# Nanobody changes against a Roadblock/LAMTOR2 domain

The surface this nanobody covers is a largely helical face of a Roadblock/LAMTOR2 domain-containing protein from unclassified Deltaproteobacteria. It draws on both ends of the chain and mixes nonpolar side chains with charged ones. All structures and binding effects here come from a prediction model, and none was measured at the bench.

Target sequence: MFQEILQKISTHVDGVMGCMLLDHDSVPISQIFPNVDEESITMMAVEVTNLLASLKKRNALEEMGQVEEFMLTTERLTALCRIVGGEYILLLALAPNADIERGRTMLRLMSPWIEKIL

Starting nanobody: QVQLVESGGGSVQAGGSLRLSCAASGVTNDDFLLGWFRQAPGKQREFVAAIWASGSSRYYADSVKGRFTITRDNAKNTMYLQMDSLKPEDTAVYYCNALDFDDIDDDGEYWGQGTQVTVSS

Predicted complex (target, then binder):
Amino acid sequence: MFQEILQKISTHVDGVMGCMLLDHDSVPISQIFPNVDEESITMMAVEVTNLLASLKKRNALEEMGQVEEFMLTTERLTALCRIVGGEYILLLALAPNADIERGRTMLRLMSPWIEKIL
Amino acid sequence: QVQLVESGGGSVQAGGSLRLSCAASGVTNDDFLLGWFRQAPGKQREFVAAIWASGSSRYYADSVKGRFTITRDNAKNTMYLQMDSLKPEDTAVYYCNALDFDDIDDDGEYWGQGTQVTVSS
Repeated sequence: MFQEILQKISTHVDGVMGCMLLDHDSVPISQIFPNVDEESITMMAVEVTNLLASLKKRNALEEMGQVEEFMLTTERLTALCRIVGGEYILLLALAPNADIERGRTMLRLMSPWIEKIL
Repeated sequence: QVQLVESGGGSVQAGGSLRLSCAASGVTNDDFLLGWFRQAPGKQREFVAAIWASGSSRYYADSVKGRFTITRDNAKNTMYLQMDSLKPEDTAVYYCNALDFDDIDDDGEYWGQGTQVTVSS
């Protein structure tokens, strides 16, 4: 169902290494890896999911509302993550020097569509 | 530039049918996601159905699956929403929407002005 949406995201943002829609247990609902080793991106997605689970357990953050987005930038990639429907994760892995703001905008605009279809 | 004009709204009794049209000028390629949203009084706007301009995939909200059908006529640049087995809870203003993946920044999403659908018991 979601493969074509992920394909469109991946082809309309330069430098996409991977795009994934995950449940909160890091289980992929759909994924695409245009030209890269998917194992590296999948391992990172697990770590991102673990970090988000840890943040949810912190009572001090509950007064700030739900996490809407998270970004992790390393020397080799940027992972853009947006929470969809409160428990799903839309993840976009970008190569260095990719247009991060276009990627963020794409995830923001697609999230309501994905949420309603889930 | 994209312009969306809805038509086909009206009043119908429960169990009836209506067909909404959205004339979509400026949709010139396959990189548009076209759709219908609706808003009942006092409620937030909610997704109804969507179709890629290519016609490849269609998406429906759970509340309308099996009752509503979205289609597109590429030759007429027109999107349709066939609504069957209508219920009073389908009463809302229905909006046509287009998302341009080639121009996703602030200018890439377009809305029509809406058409009223009223379903009586």

Numbering is sequential along each chain, with no antibody scheme applied. Initially, the binder's CDR1 and CDR2 meet the target's first helix around Glu4, Lys8 and His12. Its framework lies against target Trp113, Lys116 and Ile117, and CDR3 reaches both helices. Each variant changes the binder and is compared with the incumbent, the best design so far.

## Variant 1

Ser57Arg with Ile104Pro comes out behind in the prediction. In the incumbent, CDR2's Ser57 hydrogen-bonds to target Glu4, and CDR3's Ile104 rests on target Met106 and Leu109. Arginine may crowd its site, or proline may distort the loop, but the model cannot place this variant reliably.

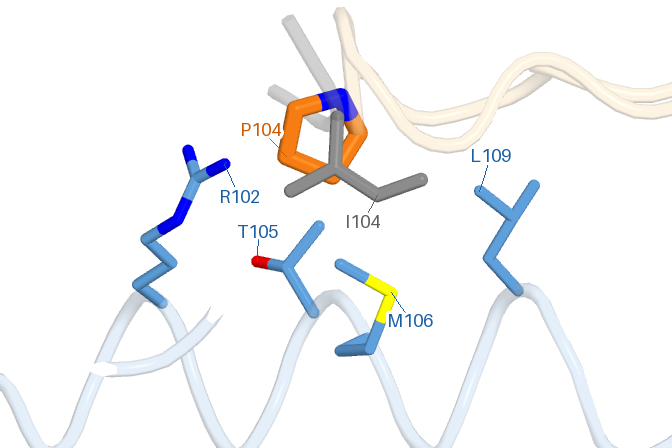
Ile104Pro near target Arg102, Thr105, Met106 and Leu109, with the old side chain gray, the new one orange and target residues blue. The close-ups each come from a single predicted structure, whose polar contacts are dashed; a bond that most other predictions lack is treated as absent in the text.

## Variant 2

Leu99Phe, in CDR3, is predicted to bind far better. Leucine touches only target Met110, whereas phenylalanine also reaches Leu109 and Trp113, suggesting that the broad ring suits this nonpolar patch. Binder Glu109 also gains a salt bridge to target Lys116. This becomes the incumbent.

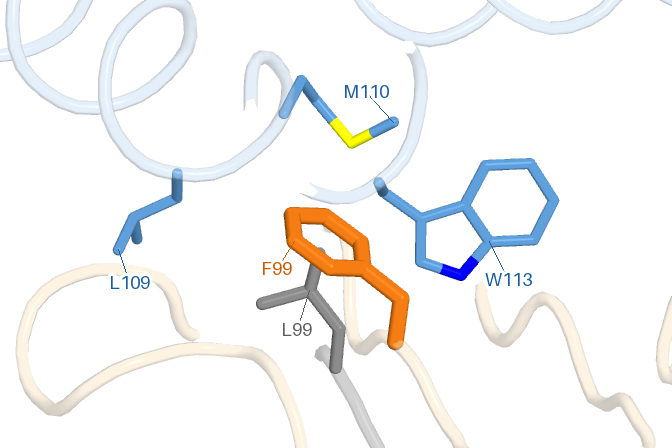
Leu99Phe beside target Leu109, Met110 and Trp113.

## Variant 3

Phe101Glu is predicted to be very harmful. This CDR3 ring lies between the helices, against target Lys8, His12, Met106 and Met110. The variant has no dependable pose, plausibly because burying a carboxylate there costs too much.

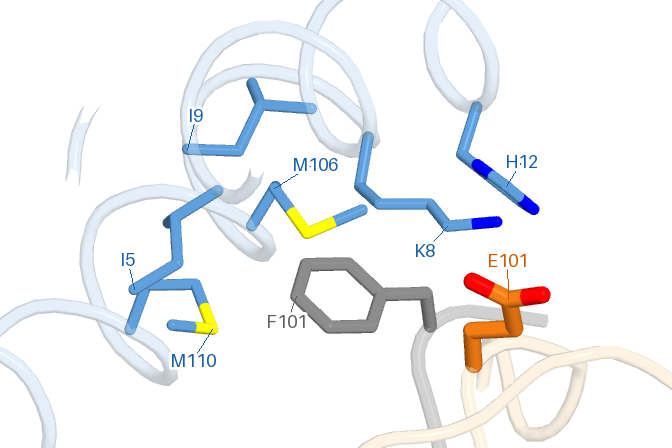
Phe101Glu, laid onto the earlier design's pose, near target Ile5, Lys8, Ile9, His12, Met106 and Met110.

## Variant 4

With Phe99Glu and Gly108Arg, the design falls behind in the prediction. Glutamate hydrogen-bonds to target Trp113 but abandons Leu109 and Met110. Further along CDR3, glycine grazes target Leu109, while arginine finds no lasting partner. The lost nonpolar contact is a likely cost, though the changes are not separated.

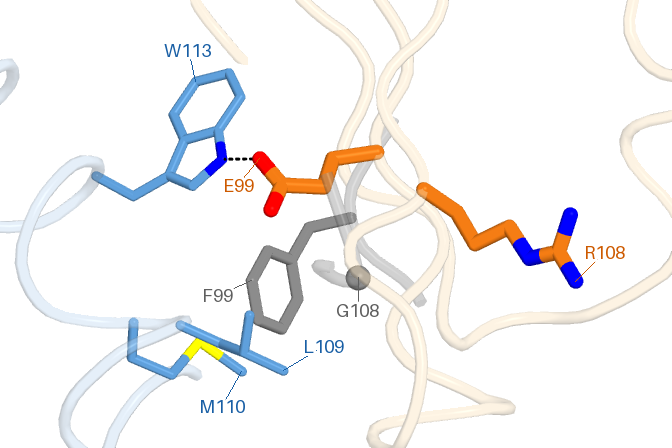
Phe99Glu and Gly108Arg near target Leu109, Met110 and Trp113.

## Variant 5

Phe99Lys plus Glu109Asn is predicted to bind much worse, and no trustworthy pose emerges. Lysine brings charge to the ring's nonpolar site, and asparagine cannot preserve CDR3's salt bridge to target Lys116. Either could be responsible.

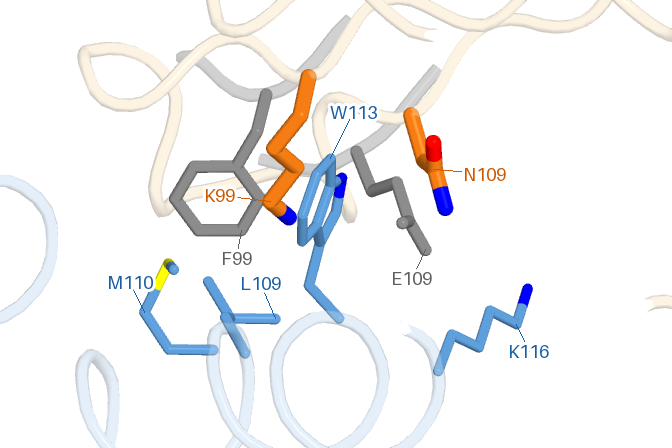
Phe99Lys and Glu109Asn near target Leu109, Met110, Trp113 and Lys116.

## Variant 6

Phe99Ser alone is predicted to be harmful. Serine hydrogen-bonds to target Trp113 but no longer reaches Leu109 or Met110. The new bond apparently does not repay the loss of the ring.

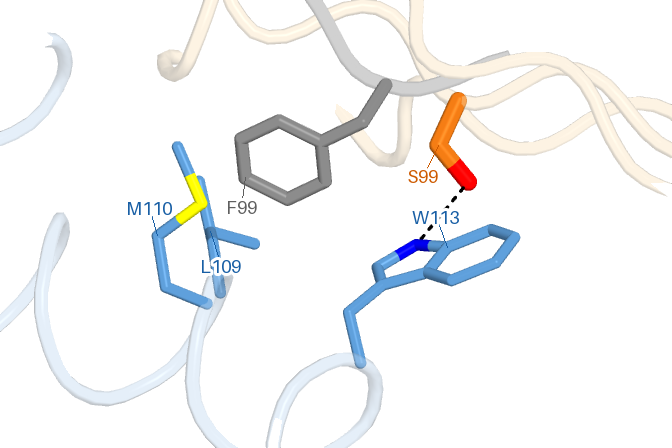
Phe99Ser beside target Leu109, Met110 and Trp113.

## Variant 7

Asp103Asn with Ile104Leu comes out ahead in the prediction. CDR3 position 103 has no stable contact before or after, and leucine meets the same target residues as isoleucine: Arg102, Thr105, Met106 and Leu109. Binder Phe101 additionally reaches target Ile5, but the contacts say little about which change helps. Both are carried forward.

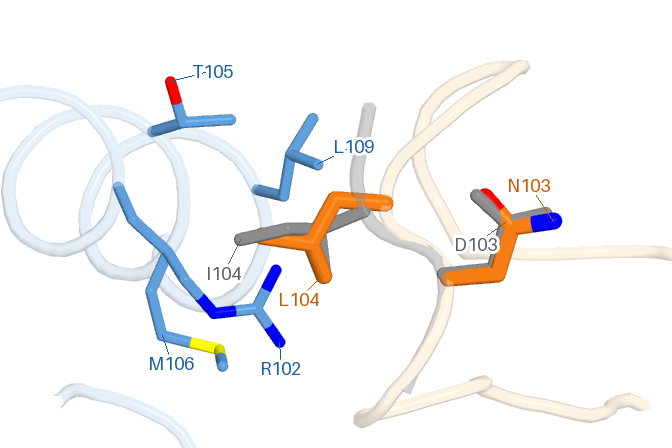
Asp103Asn and Ile104Leu near target Arg102, Thr105, Met106 and Leu109.

## Variant 8

Asn97Ala, Phe101Leu and Asp107Phe, all in CDR3, are together predicted to bind far worse. Alanine forfeits a hydrogen bond to target Trp113. Leucine keeps target Lys8 and His12 but loses Ile5, Met106, Met110 and the backbone bond to Arg102. Position 107 touches target Leu109 either way, so the first two changes are the likelier causes.

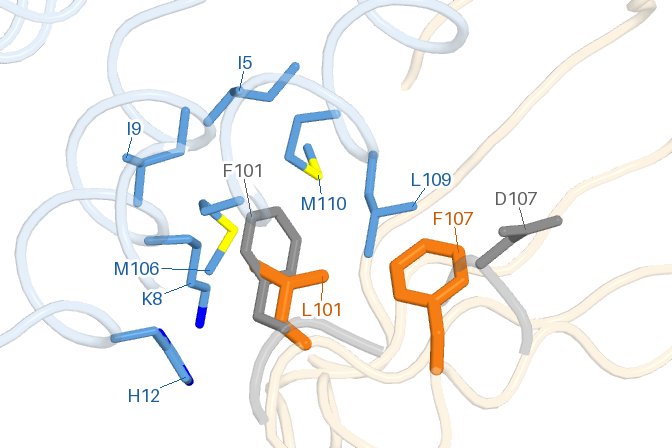
Phe101Leu and Asp107Phe near target Ile5, Lys8, His12, Met106, Leu109 and Met110.

## Variant 9

The reversion Phe99Leu lands far behind in the prediction. Leucine touches target Met110 and Trp113 but misses Leu109, echoing variant 2 from the opposite direction. Being nonpolar appears insufficient here, and shape probably matters too.

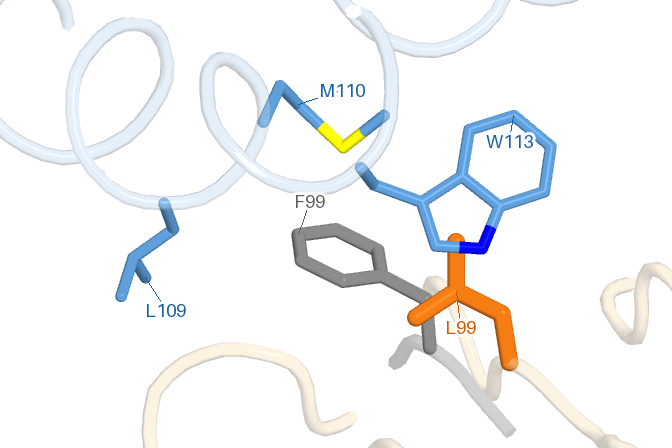
Phe99Leu beside target Leu109, Met110 and Trp113.

## Variant 10

Combining Asn97Lys, Phe99Met and Asp102Ala is predicted to be harmful. Methionine retains the ring's target partners, Leu109, Met110 and Trp113. However, lysine leans on that tryptophan without asparagine's hydrogen bond, and alanine loses CDR3 position 102's backbone bond to target Arg102. These losses may matter, so methionine cannot be judged alone.

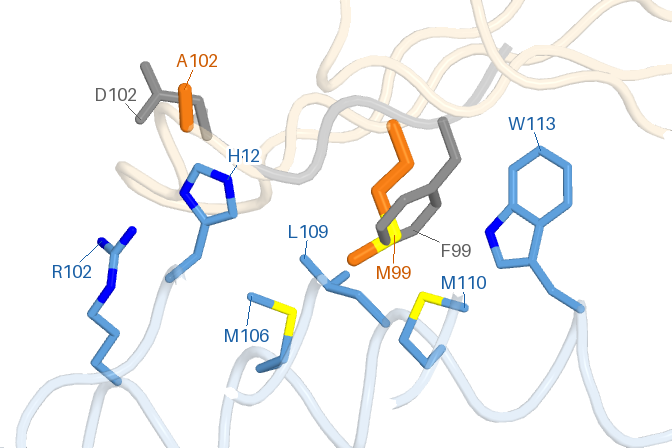
Phe99Met and Asp102Ala near target His12, Arg102, Met106, Leu109, Met110 and Trp113.

## Variant 11

For Phe99Asn, Phe101Met and Leu104Ile together, the prediction is much worse binding. The original residues cover the target from Ile5 across to Trp113, but the variant cannot be placed with confidence. Polar asparagine at the nonpolar patch is a plausible cause, though not an isolated one.

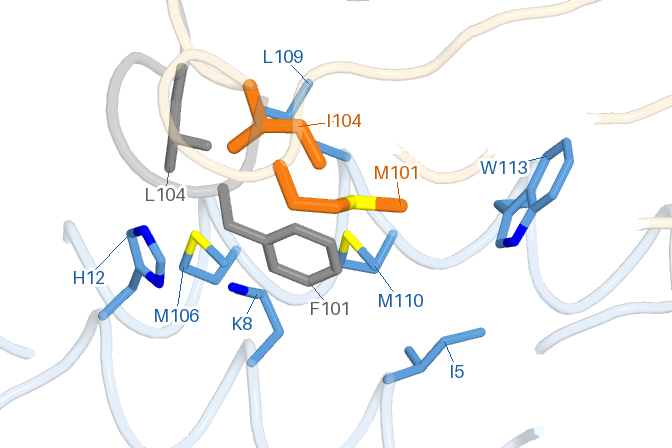
Phe101Met and Leu104Ile near target Ile5, Lys8, His12, Met106, Leu109 and Met110.

## Variant 12

Phe99Tyr with Leu104His comes out far behind in the prediction. Tyrosine keeps target Leu109, Met110 and Trp113, while the more polar histidine keeps Arg102 and loses Thr105, Met106 and Leu109. Histidine's loss is more visible, but that does not clear tyrosine.

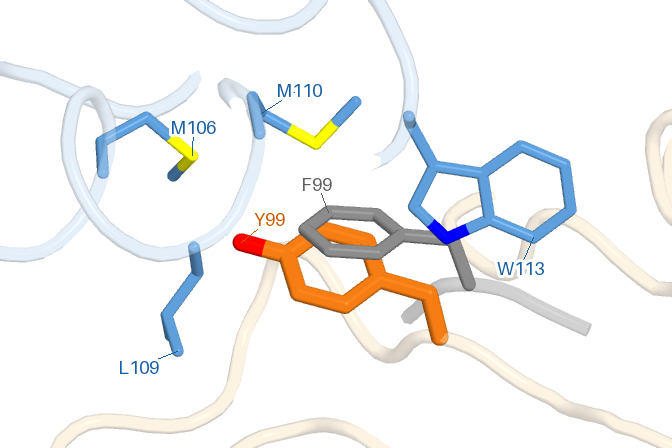
Phe99Tyr beside target Met106, Leu109, Met110 and Trp113.

## Variant 13

Leu33Val and Phe99Val are jointly predicted to be very harmful. In CDR1, position 33 keeps target Trp113 but trades Ile5 for Met1, and Val99 reaches only the tryptophan. The binder shifts, and its Asp31 leaves target His12. The shorter side chains may fail to support the original seating.

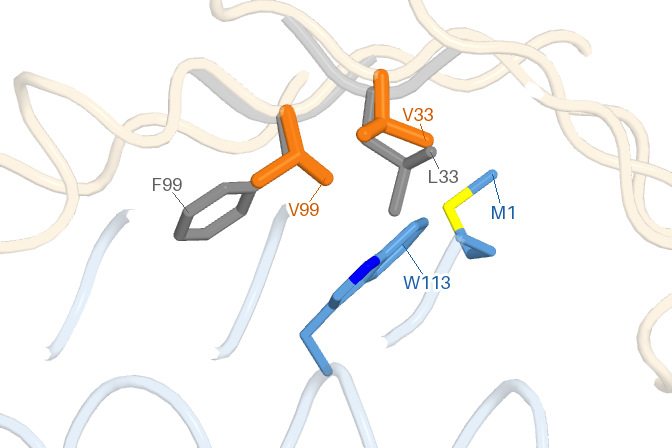
Leu33Val and Phe99Val near target Met1 and Trp113, with the old binder laid onto the new pose.

## Variant 14

Phe99Tyr by itself is predicted to bind far worse. The ring still meets target Met110 and Trp113, but a hydrogen bond to Leu109's backbone replaces the packing against that residue. Binder Leu33 also loses target Ile5. Accommodating the hydroxyl may disturb the fit, so variant 12's result need not come from histidine.

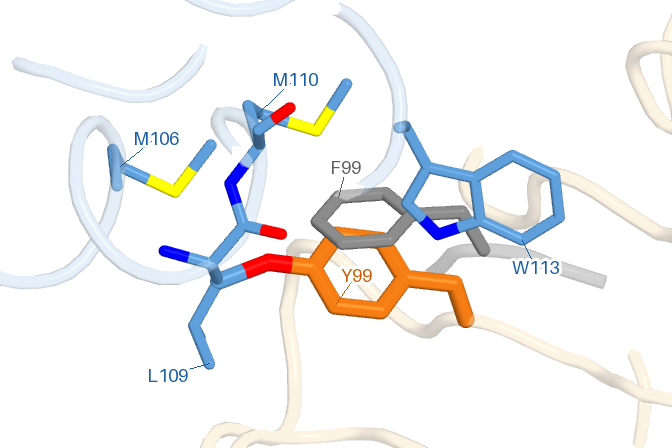
Phe99Tyr beside target Met106, Leu109, Met110 and Trp113.

## Variant 15

Phe101Ala paired with Leu104Phe trails far behind in the prediction and yields no reliable pose. Alanine probably leaves a gap between target His12 and Met110, which a larger ring over Thr105 and Leu109 does not appear to offset. That ring's own effect remains unknown.

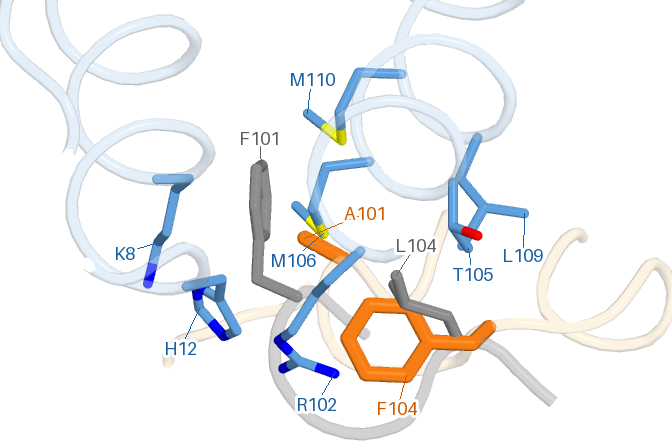
Phe101Ala and Leu104Phe near target Lys8, His12, Arg102, Thr105, Met106, Leu109 and Met110.

## Variant 16

Phe101Met is predicted to be harmless, about level with the incumbent. Methionine keeps target Lys8, His12, Met106, Met110 and the backbone bond to Arg102, exchanging Ile5 for Ile9. A long, flexible, nonpolar chain can apparently stand in for this ring, which points to the other changes in variant 11. The incumbent keeps Phe101.

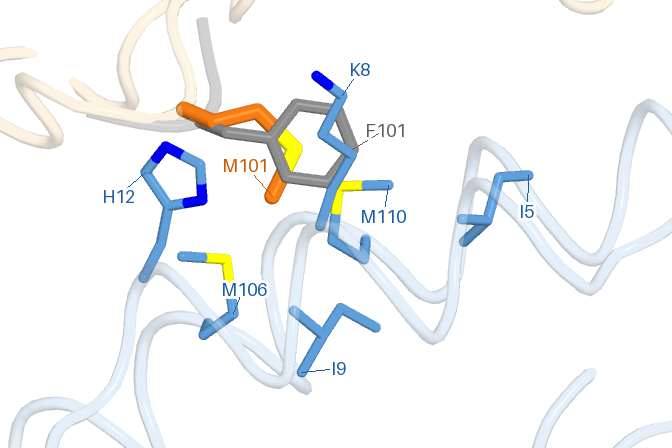
Phe101Met among target Ile5, Lys8, Ile9, His12, Met106 and Met110.

## Variant 17

Asp102Arg, Asp105Gly and Asp106Pro together are predicted to be helpful. Binder Arg102 preserves the backbone bond to target Arg102 and adds contact with target His12. Gly105 and Pro106 just brush target Leu109, where the aspartates had no steady partners. Binder Phe101 gains target Ile9, although Phe99 loses Trp113. Less crowded negative charge or a reshaped CDR3 may explain the gain, but no change is tested alone. All three enter the incumbent.

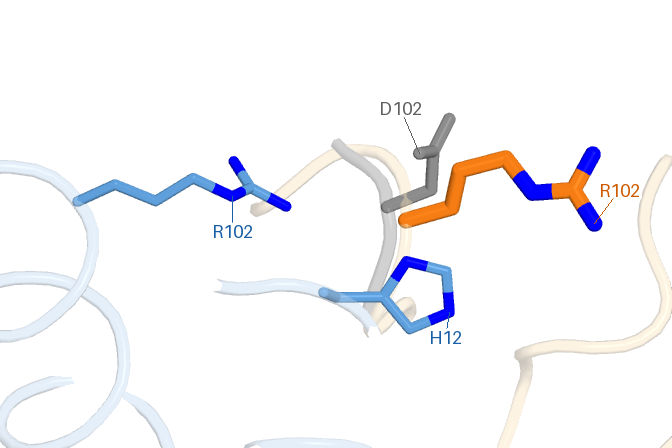
Asp102Arg beside target His12 and Arg102.

## Variant 18

Gly105Leu is predicted to bind worse. Glycine's faint contact with target Leu109 gives way to a similarly faint one with Thr105. Binder Leu104 loses target Leu109 and Phe101 loses Ile9, while Phe99 regains Trp113. Leucine may disfavor the loop shape glycine allows, though the mixed contacts leave this uncertain.

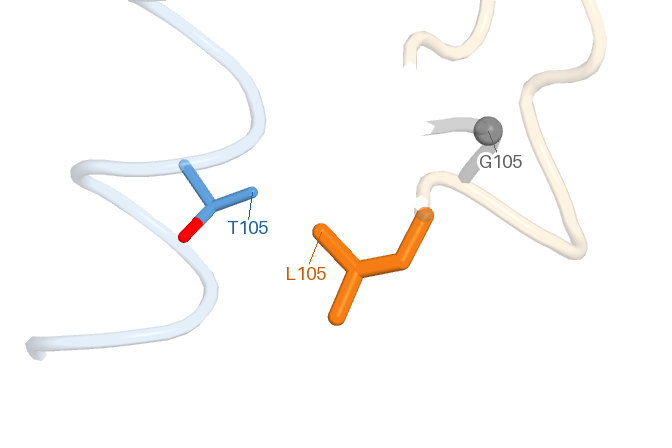
Gly105Leu near target Thr105.

## The resulting design

The best design overall is variant 17, carrying Leu99Phe, Asp102Arg, Asp103Asn, Ile104Leu, Asp105Gly and Asp106Pro. It is predicted to bind far better than the start, with a confidently modelled interface.

Final nanobody: QVQLVESGGGSVQAGGSLRLSCAASGVTNDDFLLGWFRQAPGKQREFVAAIWASGSSRYYADSVKGRFTITRDNAKNTMYLQMDSLKPEDTAVYYCNAFDFRNLGPDGEYWGQGTQVTVSS

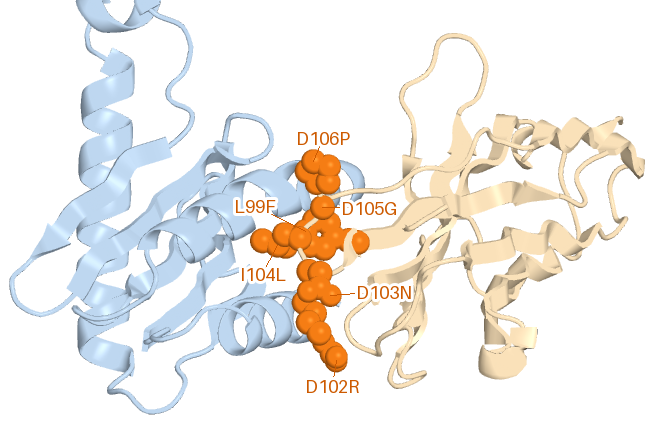
The whole final complex, with the target pale blue, the binder pale orange and side chains differing from the start as orange spheres.

## What this target wants

The predictions favor nonpolar CDR3 side chains of the proper shape. Binder position 99, over target Leu109 and Met110, does best with phenylalanine, and even tyrosine and leucine are poor substitutes. Position 101, between the helices, accepts phenylalanine or methionine. Position 104, against target Thr105, Met106 and Leu109, suits an aliphatic residue, with leucine favored in combination with Asn103.

Around this core, the favored design surrounds target Trp113 with binder Leu33, Phe37 and Ala50, plus a hydrogen bond from Asn97. Binder Asp31 and Glu109 pair with target Lys8 and Lys116, respectively, while binder Ser57 and Tyr59 bond to target Glu4. These contacts are not tested individually. Binder Arg102, Gly105 and Pro106 are favored as a set.

The predictions argue against polar or charged replacements at binder position 99, glutamate at 101 and leucine in place of Gly105. Above all, they disfavor trading well-fitted nonpolar contact for a new hydrogen bond.